User: Which surface of ribosomal RNA large subunit methyltransferase H, from the Parcubacteria group, does this 87-residue minibinder cover?

Target: MHIRAVGRLPEAWQREAQTTLLARLQPYAKTEVVEVSEGHRGSNKPDPTRAKRTEAEGLLKGYGSDAFVIALDETGVQYDSPTFARQMETWSEGGRPIVFLIGGSWGLDESLVKDADAVLSLGKMTWPHAVARFLLLEQLFRAETISRGKEYHK

Starting binder: GYEYEGYEVENIFAGYFEYEGKTVLIILQKAKKGDKYKYTATFIIFDKEKKKAEKLDYEFEEPLDEATLQKLTPEEAIKLLEEALNS

Modelled complex:
Amino acid sequence: MHIRAVGRLPEAWQREAQTTLLARLQPYAKTEVVEVSEGHRGSNKPDPTRAKRTEAEGLLKGYGSDAFVIALDETGVQYDSPTFARQMETWSEGGRPIVFLIGGSWGLDESLVKDADAVLSLGKMTWPHAVARFLLLEQLFRAETISRGKEYHK
Amino acid sequence: GYEYEGYEVENIFAGYFEYEGKTVLIILQKAKKGDKYKYTATFIIFDKEKKKAEKLDYEFEEPLDEATLQKLTPEEAIKLLEEALNS
């Protein structure tokens, strides 16, 4: 699986958190996080529409037309963990590479959301963008353990 | 470790806060099986001096307040972490 996310994790603790969550996921599903440059980086004045368009170009570069693309957006479907586990199985049936897209400060460009194979919501996010990655990684871990018939240890 | 021996997760909240010079990511959830509920936290605790992260999983014995599950303040998150550390 690939997660393509706009922006870098600037803080050491954020990078360690991502590493920890990825490490737990690797035995179940090989997963990579690829960071894409923010669209306003090096620009004069930020323009949300232009920034999102530039970010969309960067997000699109890393996968082919055979990928199953899941856009993270507030307009998407929110699942509980058992339903998400079944949904991940359904999305994986064709053997297509799974790619999650996470937008930057302005969210994903509307064209990416419209053209995605599925749109996923993780609920309301009032905290920094890094939390979306961490929550996705934890949700993926829980889905994989459910699909393999394993139970969470207390 | 795995979720809940057949429980279904209903609510998930995530965030981070500072505690005693460490940065802590919390993932808080409520899970259900029939009429039974479980409330758990996953803490990822980053020690800035050692540049290392540790994971702590904790199941609360008492139900969490619904307001806590919908909007976790740093103050409430610290209380939950301290409960987990003192168990």

Reply: Its sheet lies across target helices bearing hydrophobic W13, L21, F134 and L135, alongside charged R24, E138 and R142. All structures and binding effects here are computed predictions, not laboratory measurements. Each trial modifies the best design so far, called the template.

User: Does E8G/T23N/Q29F improve binding?

Reply: No, predicted binding is worse. In the template, binder T23 rests against target W13, and binder Q29 hydrogen-bonds to target R142. Phenylalanine cannot make that bond, which may outweigh removing binder E8's charge near target D80, but the variant has no reliable pose.

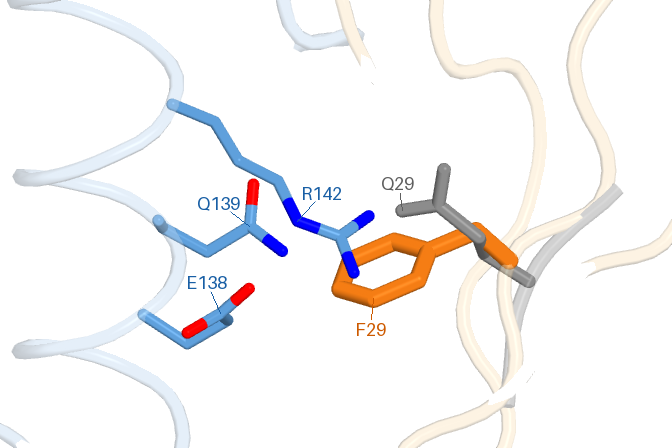
Q29F overlaid on the template's pose near target E138, Q139 and R142, with the old side chain gray, the new orange and target residues blue. Only one of the repeated predictions is pictured each time, with dashes for its possible hydrogen bonds; the text follows the consensus of the predictions, so the two can differ.

User: Would T42V/F46Y make the binder better?

Reply: Probably, yes; it looks far better and becomes the template. On binder strand 4, V42 packs against target E138, which threonine only grazed, while Y46 keeps phenylalanine's contacts with target A12, W13 and E16. The pose shifts: binder I27 reaches target F134, binder T40 hydrogen-bonds to target R142, and binder D57 forms a salt bridge with target R24. Better seating of the sheet may explain the gain, though neither replacement is isolated.

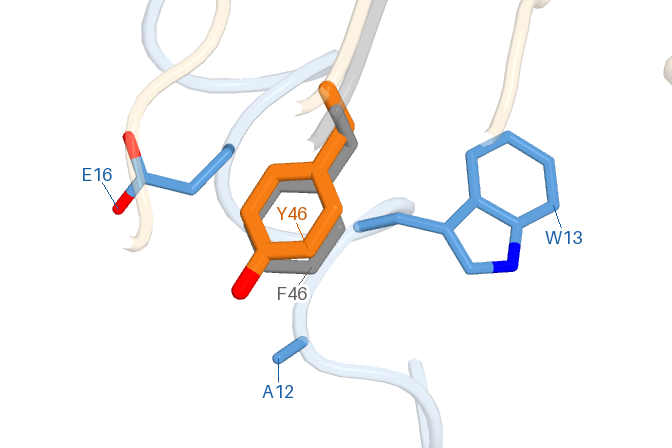
F46Y beside target A12, W13 and E16.

User: Is it correct that E8K/E10L/F13I outperforms the template?

Reply: No, it is predicted to underperform badly. Binder K8 moves against target D80, while binder L10 and I13 find no lasting partner. The pose changes, costing binder Q29 its hydrogen bond to target Q139 and binder I44 its packing against target L21. Those indirect losses may be the problem.

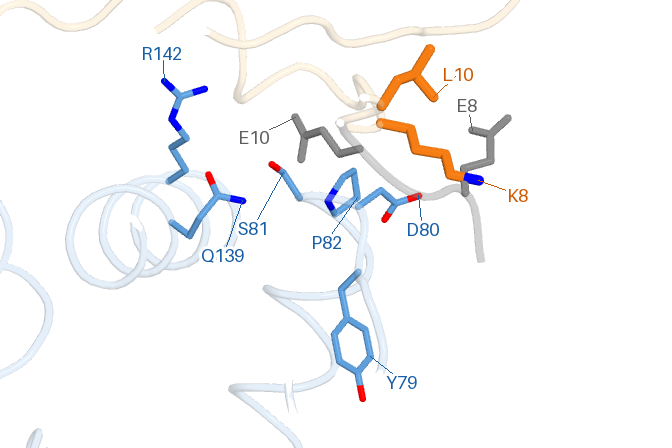
E10L and E8K near target D80, S81 and R142.

User: Does E8K/E10R/E59Q improve binding?

Reply: No, modelled binding is far worse. These three binder glutamates touch the target lightly at most, and the variant cannot be placed with confidence. The binder becomes considerably more positive, but the contacts do not explain the drop.

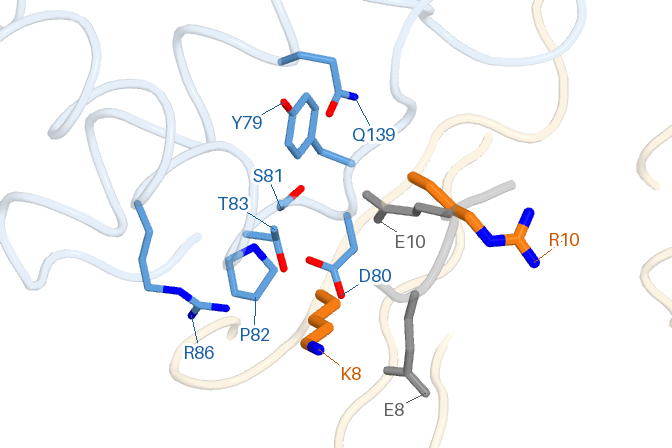
E8K and E10R overlaid on the template's pose near target D80, T83 and R86.

User: Would A14W/V42Y make the binder better?

Reply: Probably not; it looks much worse. Binder A14, on strand 2, grazes target W127, V131 and L135, while binder V42 meets target E138. Two large rings might hold the sheet away from the helix, although the resulting pose is uncertain.

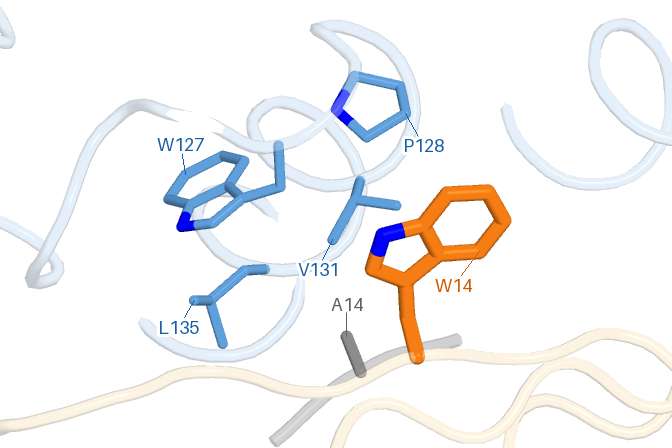
A14W beside target W127, P128, V131 and L135.

User: Is it fair to say E8N/E10N/K52E beats the template?

Reply: No, it is expected to fall far short. Binder loop residue N10 gains a hydrogen bond to target Q78, and binder Y7 reaches target V131. Binder position 8 trades a faint contact with target D80 for one with W127, and binder position 52 no longer brushes target E16. Reversing a charge near that glutamate could hurt, but the contacts leave so large a loss unexplained.

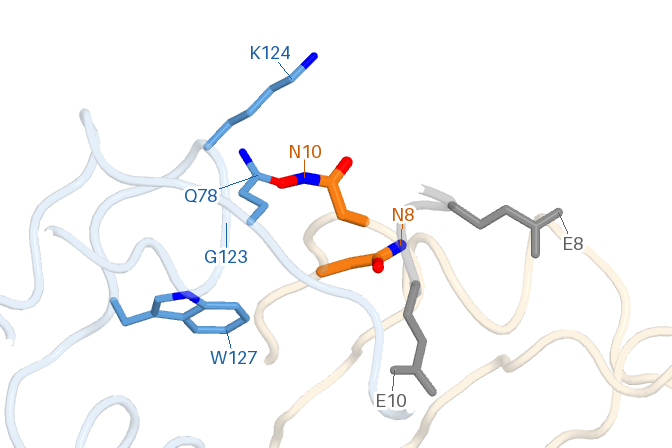
E10N and E8N near target Q78, K124 and W127, with the template overlaid on the new pose.

User: Does A14E/A41G improve binding?

Reply: No, the prediction is far worse, with no dependable pose. Glutamate at binder position 14 would bring a charge toward hydrophobic target W127, V131 and L135, and glycine may loosen binder strand 4. Either could contribute.

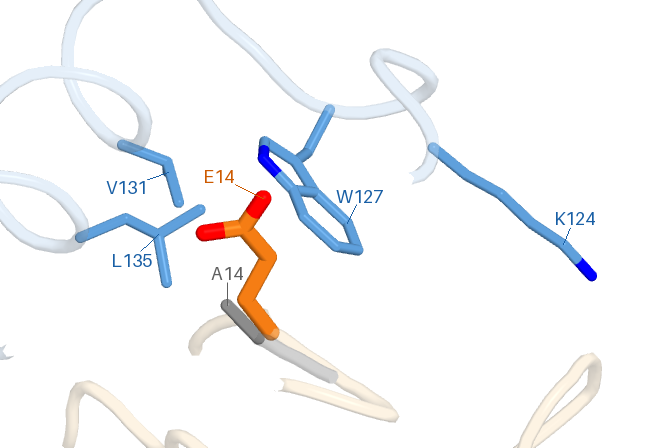
A14E overlaid on the template's pose near target K124, W127, V131 and L135.

User: Would V42T/Y46F/K55Y make the binder better?

Reply: Probably not; it looks far worse. This undoes both retained replacements and puts binder Y55 against target T20 and R24. Binder F46 keeps tyrosine's partners, and binder T42 hydrogen-bonds to target E138, R142 and Y152. Extra hydrogen bonds need not help, since polar groups must shed water to form them, but the cause here is unclear.

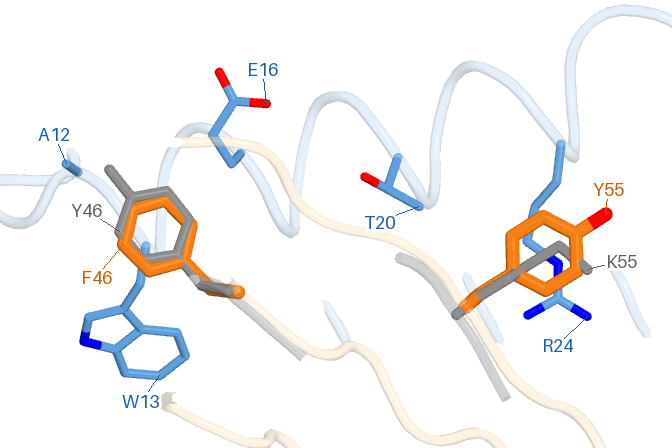
Y46F and K55Y beside target W13, E16, T20 and R24.

User: Is it correct that Y16F/V42S outperforms the template?

Reply: No, its predicted performance is much poorer. Binder position 16, against target W13, loses its hydroxyl, and binder position 42, against target E138, becomes smaller and polar. Weaker packing is plausible, but no trustworthy pose confirms it.

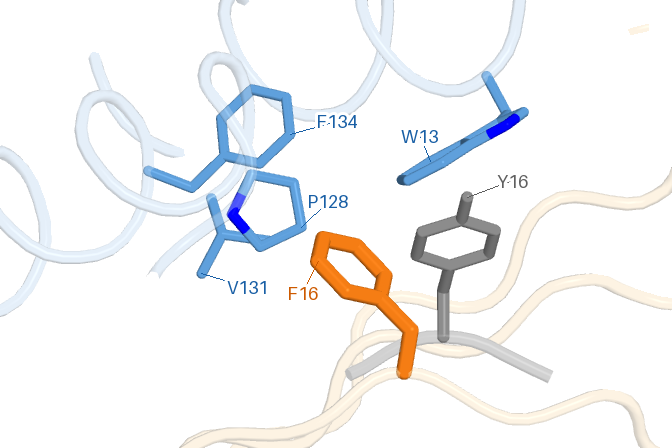
Y16F beside target W13, P128, V131 and F134.

User: Does Y16E/Y46F improve binding?

Reply: No, computed binding is far worse. Both binder positions keep their partners, including target W13, but the pose shifts. Glutamate probably covers that tryptophan less well than an aromatic ring does, and losing binder Y46's hydroxyl may also matter.

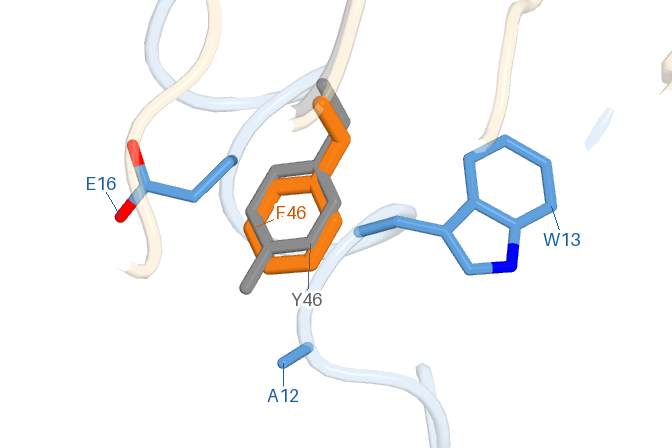
Y46F beside target A12, W13 and E16.

User: Would I12V/A14G make the binder better?

Reply: Probably not; it looks much worse. Binder V12 still meets target L135, but binder G14 loses alanine's light contacts with target V131 and L135. In the shifted pose, target E138 gains a salt bridge with binder K55 and loses its packing with binder I27. Trimming strand 2 may remove support that positions the sheet.

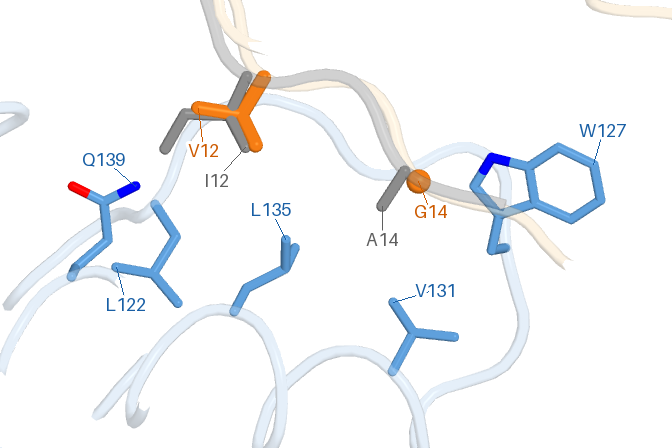
I12V and A14G near target W127, V131 and L135.

User: Is it true that Q29M/Y46N beats the template?

Reply: No, it is predicted to trail far behind, and its placement is uncertain. Methionine cannot reproduce binder Q29's hydrogen bonds to target S81, Q139 and R142, while asparagine removes the ring lying against target W13. Both patches probably suffer.

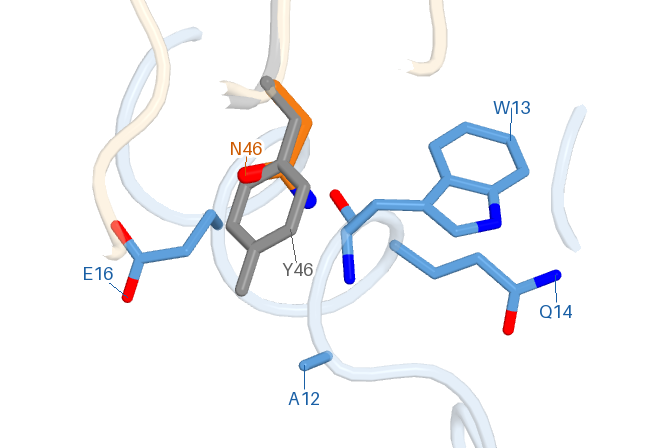
Y46N overlaid on the template's pose near target A12, W13 and E16.

User: Does I12N/Q29E/Y46V improve binding?

Reply: No, expected binding is far worse, with no convincing pose. Binder position 12 turns polar beside target L135, and binder position 46 loses its ring. Glutamate at binder position 29 might attract target R142, but cannot donate hydrogen bonds as glutamine does. These effects cannot be separated.

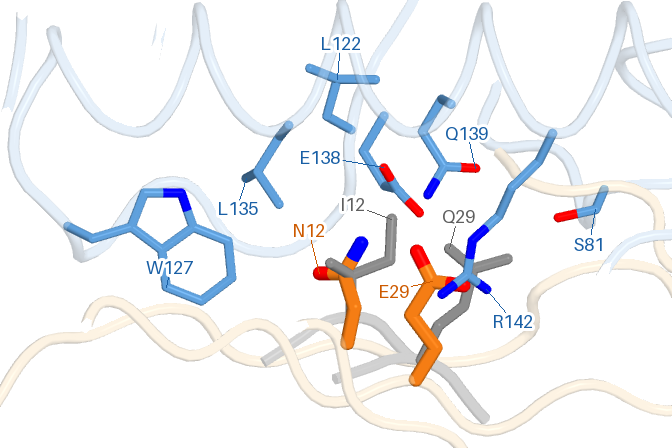
Q29E and I12N overlaid on the template's pose near target S81, L135, Q139 and R142.

User: Would T23W/I27F/Q29L make the binder better?

Reply: Probably not; it looks far worse. All three lie on binder strand 3, where I27 already fits against target F134, L135 and E138. The rings may crowd the interface while leucine removes hydrogen bonds, though the new contacts cannot be established.

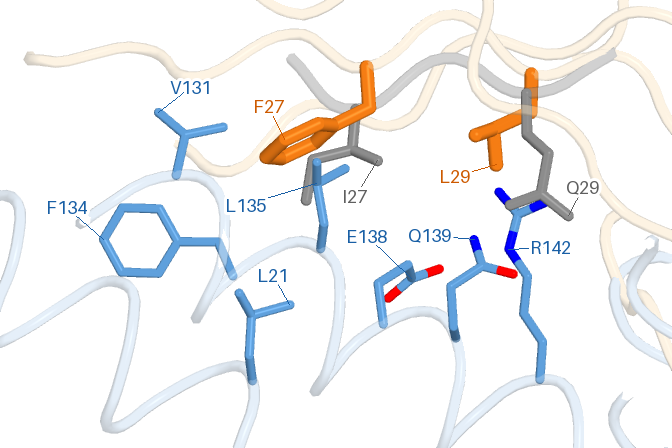
I27F and Q29L overlaid on the template's pose near target F134, L135, E138 and R142.

User: Is it correct that V9S/A31E/K55L outperforms the template?

Reply: Yes, it is predicted to bind better and becomes the template. Where binder A31 had no steady partner, E31 forms a salt bridge with target R142 and hydrogen-bonds to target S81's side chain and backbone. Binder L55 lies against target T20 and R24, removing lysine's like charge beside that arginine. Binder loop position 9 moves from target Q78 to G123 and W127, and binder Y7 gains target V131. Better charge matching plausibly helps, but no single replacement can take the credit.

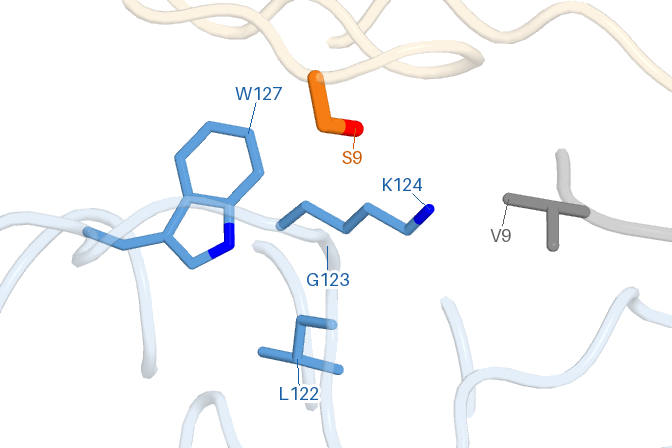
V9S near target G123 and W127, with the previous template overlaid on the new pose.

User: Does E8K/T40P/A67S improve binding?

Reply: No, the prediction is roughly neutral, so the template stays. Binder P40 trades threonine's hydrogen bond to target R142 for packing against target R142 and Y152, perhaps an even exchange. Binder K8 only skims the target, as glutamate did, and binder S67 makes no steady contact. E8K is thus tolerated in this combination.

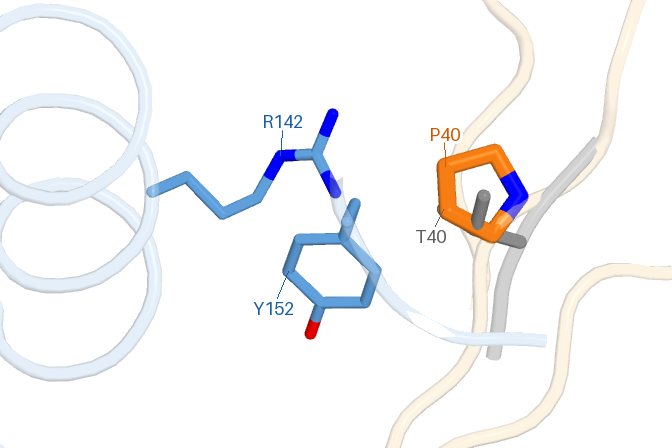
T40P beside target R142 and Y152.

User: Which design is best overall?

Reply: The one carrying V9S/A31E/T42V/F46Y/K55L, predicted to bind far better than the start, with a confidently modelled interface.

Sequence: GYEYEGYESENIFAGYFEYEGKTVLIILQKEKKGDKYKYTAVFIIYDKEKKKAELLDYEFEEPLDEATLQKLTPEEAIKLLEEALNS

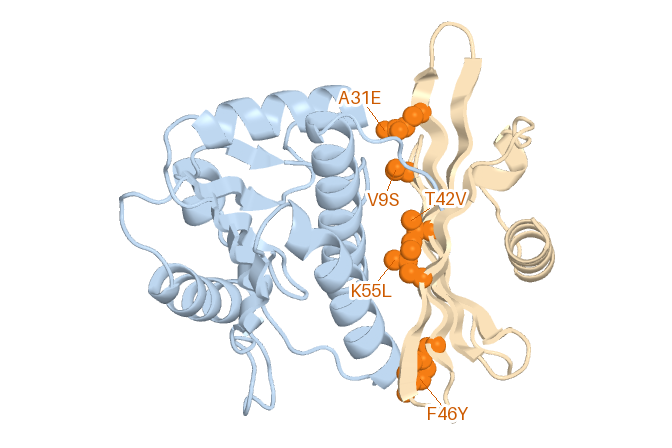
The final complex, with the target pale blue, the binder pale orange and side chains differing from the start as orange spheres.

User: What does this target want from a binder?

Reply: The predictions favor a sheet with a modestly sized hydrophobic center: binder L25 and I27 against target F134, binder V42 against target E138, binder I44 against target L21, and binder I12 against target W127. Binder tyrosines 16 and 46 join T23 around target W13, while binder Y7 covers the loop around target W127.

Around that center, they favor matched polar partners. Binder Q29, E31 and T40 together engage target S81, Q139 and R142, while neutral L55 and acidic D57 on the binder suit target R24.

Because the replacements come in groups, the cautions are inferences: avoid crowding the center with large rings, changing the small alanine at binder position 14, stripping the tyrosines beside target W13, or giving up binder Q29's amide. A new hydrogen bond or salt bridge is best judged by how the whole sheet is predicted to sit.